# Tuning a helical minibinder against a DUF1573 protein

The target is a bacterial protein containing a DUF1573 domain. Its site combines threonine-rich strands with neighbouring loops and several charged side chains.

Target sequence: MKSIMTMFVIASLAFSASAQDAKKTEKGKKQPTEKAAKSQKQTQPITFKTLVIDRPNIAYGADETFTFEFKNTGKTPIIISNVQTSCGCTTADKPSEPVQPGKSSKISVKYDTKRVGDFTKTITVTTNVGDPVVLTIKGKVAPDGGSTAPTAPAH

The binder has 91 residues and meets this surface with two helices.

Starting design: SEQMERMLRRMLRMQFQLMQRLDQQSNRNTDRANEMQEKMKEAGSEEARERFRRLYRRFDRASKRLVRQMDEVIEVMNLILYLLNLLKQLQ

Co-folded model of the target and the binder:
């Protein structure tokens, strides 16, 4: 709480300070963050279709696999050296061979769906081409024998 | 710039450690809630079943609160990673 809240506020102020150079003028330096976002593709050699998969209605005991597709948008082969899950209730598979430029691959994640209730889990992907990528799976597993959320349990 | 990068990477490591602690607490509350559901099924009286139901709600609420806190940590981690990417573009 202390460090997270402080850093979050500081990061926001630093971002605002950069925007302070922008005036009401419609041209010039007033939107540096928008241009940086649009050029993001050229500086990220591993590109995931999505970083978050949310499944709010998982049946008890279902065989749920969360598939994160990515493409090598860089110029060198991508090696995924490590895939670390936040707990043992989550397992992940990674490609064993390098992913060549222009090619796509996937990381498959399984969650223990006998664990009833809400969850959020992270998968940290370490590569040879950049900073770690954080993937997130989240959702809710229904109670055993009950997938109808609005029905009160019978006494 | 290099000092900023080192600071951001240290903060990111702290977020990973915080996430692991929140995940362990969330798992414990989820396990307790699931245990209470099983005890409700085996309860021999309505009084016992209601007592387990109260405990279930308590652990379930704690689990949901922890999941929300984990969502906030993930947002901070993604912001840090975004800032690290911007620093690379300036080099």

Every structure and outcome here comes from computation, not from measurement. Each step makes substitutions in the incumbent, the best design so far, and is judged against it.

## 1. What does S63F/L81G do?

Result: predicted binding is far weaker, and the starting design stays.

In helix 2, the binder's Ser63 grazes target Asp118, and its Leu81 grazes target Asp131, Pro132 and Val134. The variant cannot be placed reliably. Phenylalanine may crowd the interface, or glycine may loosen the helix, but their effects are not separated.

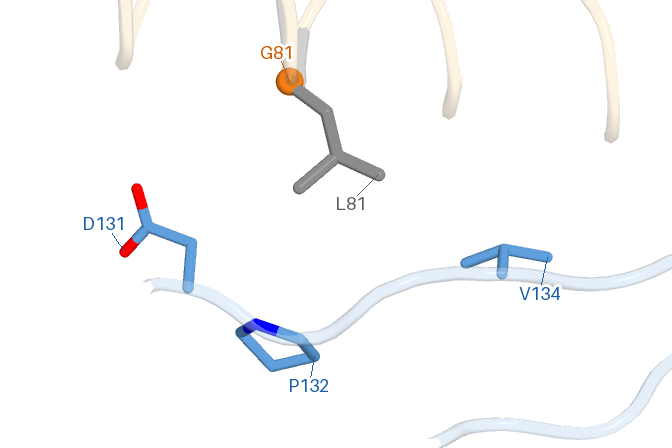
L81G laid onto the earlier pose near target Asp131, Pro132 and Val134, with the old side chain gray, the new one orange and target residues blue. Dashes in these pictures mark polar contacts in a single prediction; the discussion ignores those that don't recur across predictions.

## 2. How does Q15R/L81Y fare?

Result: the pair comes out far behind in the prediction and is dropped.

The binder's Gln15, in helix 1, has no consistent target contact, and its Leu81 makes only light contact. Added charge or a bulky ring could be responsible, but with no dependable pose, the contacts cannot say.

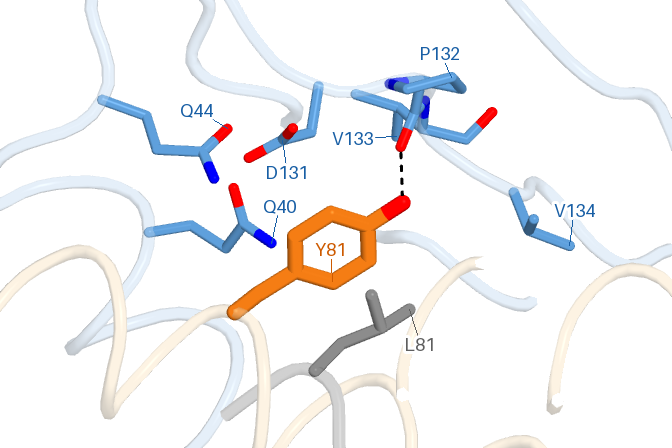
L81Y with target Gln40, Gln44 and Asp131 through Val134.

## 3. What happens with D31Y?

Result: this is a far poorer predicted binder, so the aspartate stays.

The binder's Asp31, in helix 1, forms a salt bridge with Arg115 in a target loop. Tyrosine removes the negative charge and adds bulk, and the binder's placement becomes uncertain. The charge pair plausibly helps anchor this helix.

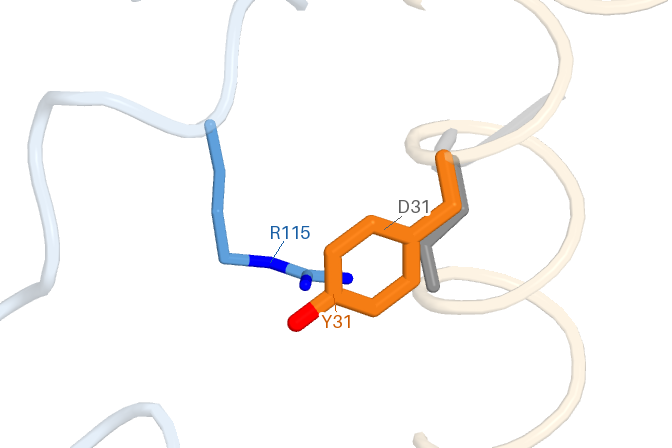
D31Y laid onto the earlier pose beside target Arg115.

## 4. What is the effect of N85R/Q89R?

Result: the variant is predicted to bind much more weakly and is set aside.

Near the end of helix 2, binder Asn85 and Gln89 hydrogen-bond to target Thr43. The new Arg85 rests against target Gln40 and Gln44, while the new Arg89 only brushes Thr43. The pose shifts, breaking binder Asp71's hydrogen bond to target Thr120 and binder Lys88's salt bridge with target Asp131. Neutral amides may fit here better than long, charged side chains.

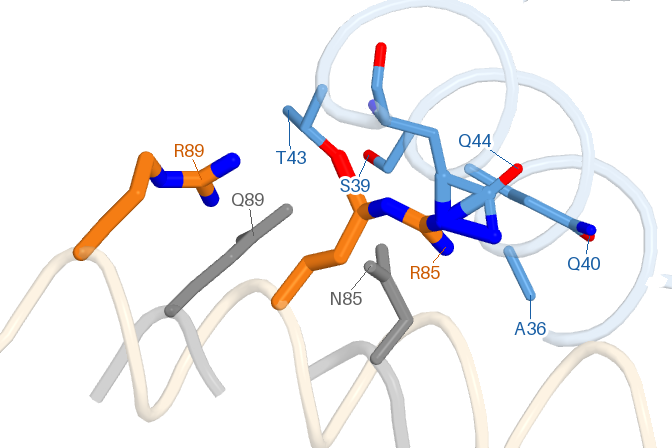
N85R/Q89R with target Ser39, Gln40, Thr43 and Gln44.

## 5. Where does M36E/A62E land?

Result: it comes out ahead in the prediction and becomes the incumbent.

Neither binder position, 36 in helix 1 or 62 in helix 2, holds a target contact before or after. The pose shifts, bringing binder Thr30 against target Arg115 and taking binder Met77 off target Val134. Direct contacts do not explain the gain, though the glutamates may offset the binder's many positive charges.

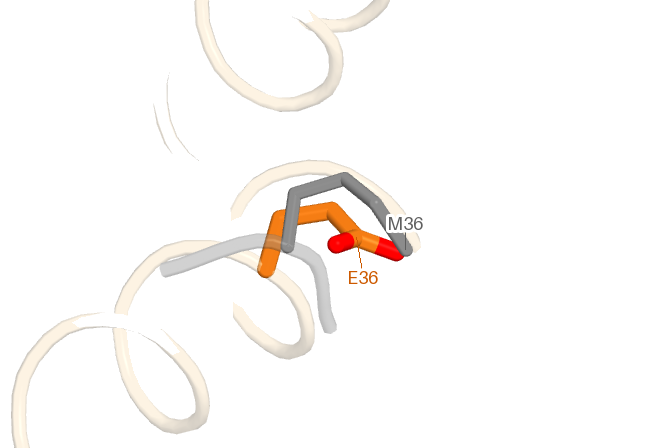
M36E, with no target residue near enough to draw.

## 6. What follows from T30K/D31N?

Result: the pair is predicted to be strongly deleterious and is discarded.

Binder Thr30 and Asp31 both engage target Arg115, through packing and a salt bridge respectively. The variant has no reliable pose. Lysine may repel the arginine, and asparagine cannot pair with its charge. This agrees with step 3, although neither substitution is isolated here.

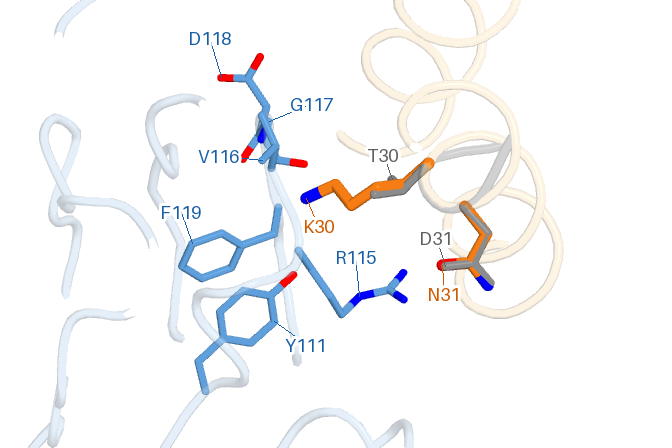
T30K/D31N laid onto the earlier pose, with target Tyr111 and Arg115 through Phe119.

## 7. How does V67T compare?

Result: predicted binding is stronger, and V67T is carried forward.

In helix 2, binder Val67 lies against target Asp118 and Phe119. Threonine only skims target Asp118, Thr120 and Lys138, but the pose adjusts so that binder Met19, Phe52 and Met77 meet target Thr122, Pro143 and Val134, respectively. Swapping a methyl for a hydroxyl may suit these polar surroundings and let the helices settle differently.

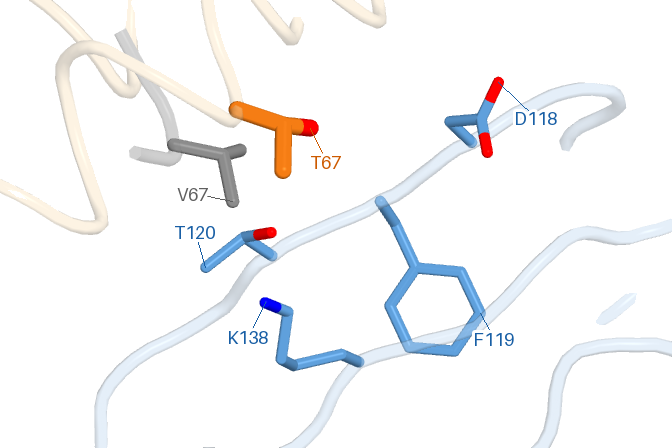
V67T with target Asp118, Phe119, Thr120 and Lys138.

## 8. What does N34L/R53Q change?

Result: the variant falls far behind in the prediction, and the incumbent stands.

Binder Asn34, in helix 1, hydrogen-bonds to the backbone of target Lys114 and Val116. Leucine's side chain cannot, and it just grazes target Lys114 and Arg115 in a shifted pose. Binder position 53, in helix 2, has no lasting contact either way. Leucine may fit the loop poorly, or losing the arginine may act indirectly.

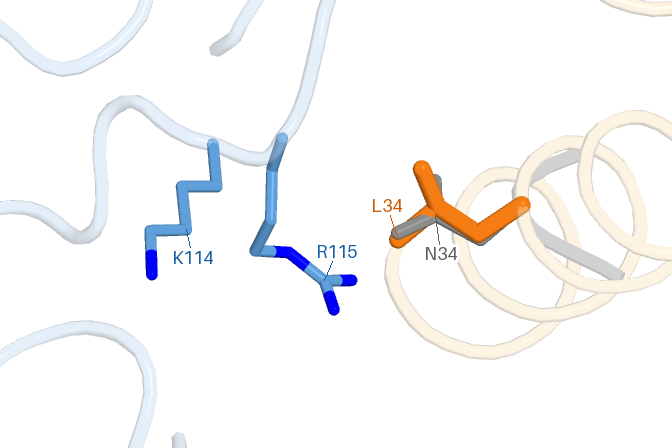
N34L near target Lys114 and Arg115, with the old binder laid onto the new pose.

## 9. What comes of L83W?

Result: it is predicted to be roughly neutral and is not kept.

Binder Leu83, in helix 2, has no regular partner on the target. Tryptophan reaches target Phe15, and the pose shifts. An added hydrophobic contact does not necessarily improve the interface as a whole.

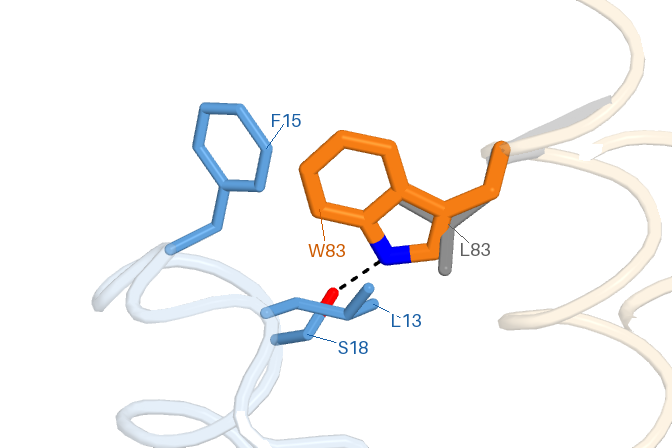
L83W near target Leu13, Phe15 and Ser18, with the old binder laid onto the new pose.

## 10. How does N78Q turn out?

Result: the variant is predicted to bind more tightly and takes over as incumbent.

Binder Asn78, in helix 2, makes no persistent target contact. Glutamine, longer by one methylene, hydrogen-bonds to the backbone of target Val134. The extra reach probably brings the amide to this strand, outweighing the lost packing between binder Ile74 and target Thr136.

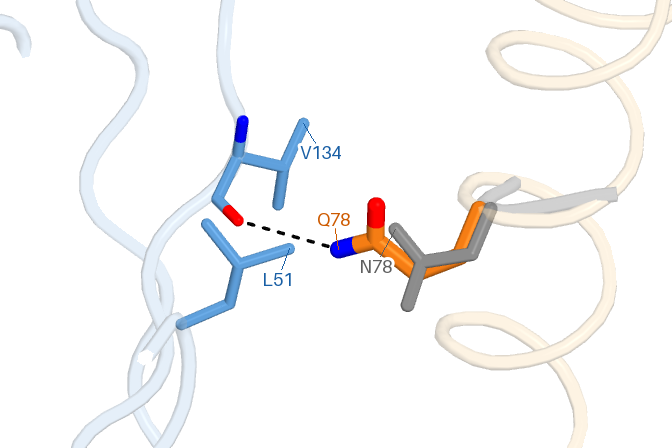
N78Q near target Leu51 and Val134, with the old binder laid onto the new pose.

## 11. What does F16S do?

Result: predicted binding is about the same, and phenylalanine stays.

Binder Phe16, in helix 1, covers target Thr124 and Val134, contacts that the small serine gives up. Binder Met19 also leaves target Thr122, while binder Leu81 settles against Val134. That new packing may compensate for the missing ring.

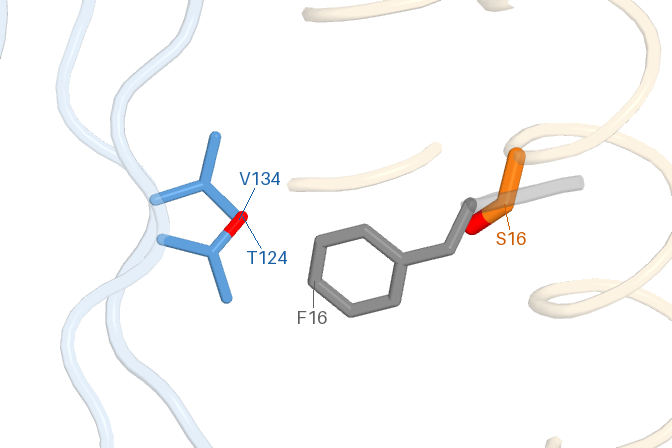
F16S with target Thr124 and Val134.

## 12. What happens with S26Q/L55F?

Result: this is a better predicted binder, and both substitutions are kept.

In helix 1, binder Ser26 scarcely reaches target Lys121. Glutamine hydrogen-bonds to that lysine and to the backbone of target Thr120, and lies against target Phe119. Binder position 55, in helix 2, has no stable target contact with either side chain.

Elsewhere, binder Phe59 and Leu81 gain packing with target Gly117 and Val134, and binder Gln89 gains a hydrogen bond to target Thr43. Binder Tyr56 leaves target Val116, and binder Lys64 loses a salt bridge to target Asp118. Glutamine's reach is an appealing explanation, but the credit belongs to the pair.

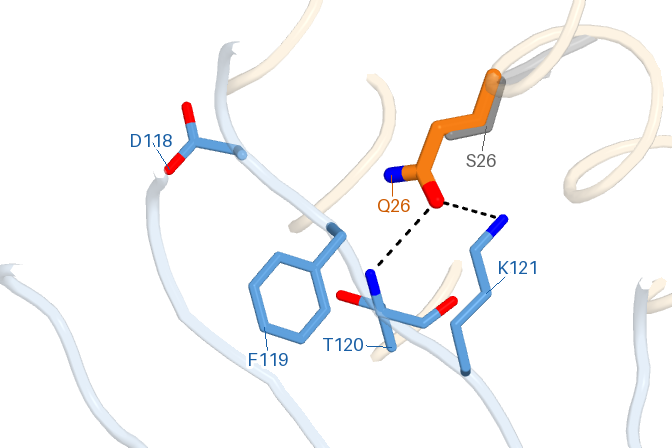
S26Q with target Asp118, Phe119, Thr120 and Lys121.

## 13. Where does N34S land?

Result: it comes out about level in the prediction, leaving the incumbent in place.

Serine loses binder Asn34's backbone hydrogen bonds and only brushes target Lys114, Arg115 and Val116. Binder Gln89 also lets go of target Thr43. These bonds therefore look dispensable, suggesting that step 8's setback reflects leucine's bulk or hydrophobicity, R53Q, or the combination.

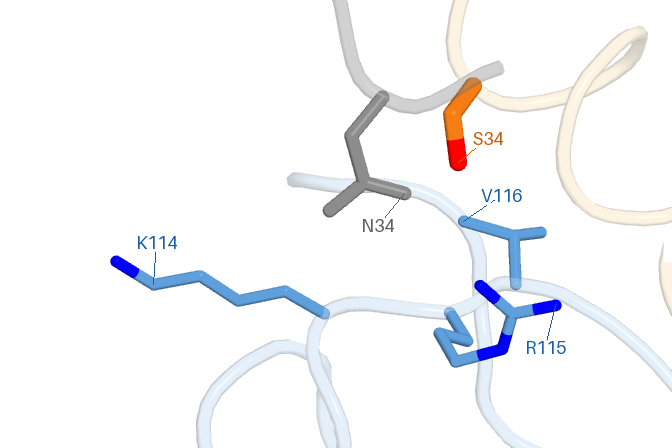
N34S with target Lys114, Arg115 and Val116.

## 14. How does D23Y/F59W fare?

Result: predicted binding is weaker, and neither substitution is kept.

Binder Asp23, in helix 1, touches target Ser86 and forms a salt bridge with target Lys121. Tyrosine packs against both and against target Cys87, but offers no charge. In helix 2, binder Phe59 contacts target Val116 and Gly117, whereas tryptophan keeps only Gly117. Binder Met19 and Ser63 also lose their packing with target Thr122 and Asp118. The missing salt bridge may matter, though either larger ring could disturb the fit.

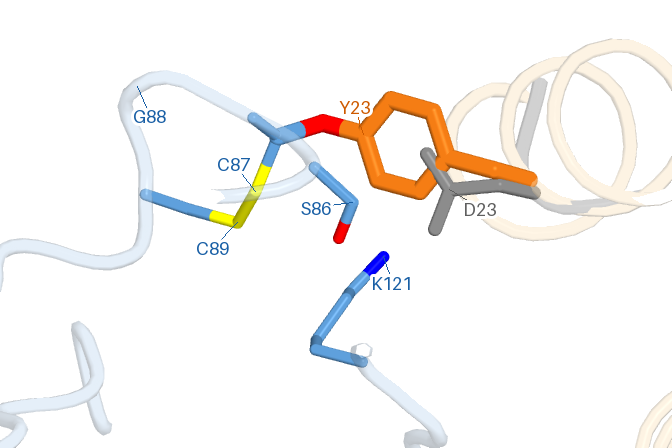
D23Y near target Ser86, Cys87 and Lys121, with the old binder laid onto the new pose.

## 15. What is the effect of K41D?

Result: the substitution is predicted to be about neutral and is not adopted.

Binder Lys41, in helix 1, forms a salt bridge with target Asp144. Aspartate puts like charges together instead, while the pose shifts and binder Met40 meets target Ser147. This loop may be adaptable enough to absorb the reversal.

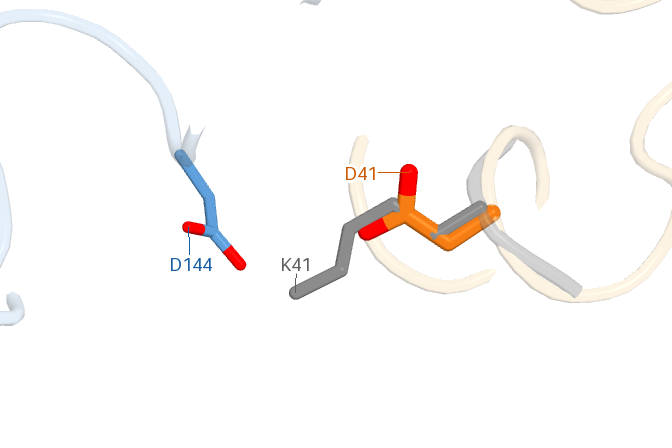
K41D beside target Asp144, with the old binder laid onto the new pose.

## The resulting design

The best design is the incumbent from step 12, carrying S26Q/M36E/L55F/A62E/V67T/N78Q. It is a far better predicted binder than the start, and its interface is modelled with confidence.

Final design: SEQMERMLRRMLRMQFQLMQRLDQQQNRNTDRANEEQEKMKEAGSEEARERFRRFYRRFDRESKRLTRQMDEVIEVMQLILYLLNLLKQLQ

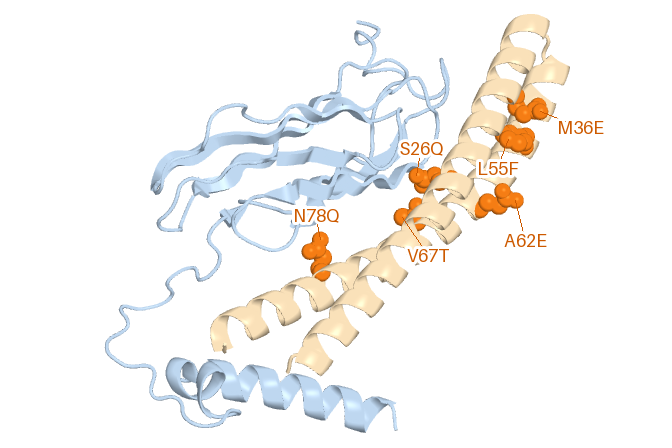
The final complex, with the target pale blue, the binder pale orange and side chains that differ from the start as orange spheres.

## What this target wants

The predictions favor an acidic side chain at binder position 31, facing target Arg115, and more tentatively at position 23, facing target Lys121. They also favor amides long enough to reach the target's strand backbone: binder Gln78 at target Val134, and binder Gln26, tested only alongside L55F, at target Thr120. Threonine is preferred to valine at binder position 67, and glutamates at 36 and 62 help as a pair without steady target contacts.

Hydrophobic packing completes the modelled interface, including binder Met19 and Ile74 on target Thr122 and binder Leu81 on target Val134. The binder's Phe16, Asn34 and Lys41 each tolerate a replacement despite their contacts.

The predictions argue against removing the charge at binder position 31. With less certainty, because these changes come in pairs, they also disfavor glycine or tyrosine at 81, leucine at 34, larger rings at 23 and 59, and arginines in place of the amides at 85 and 89.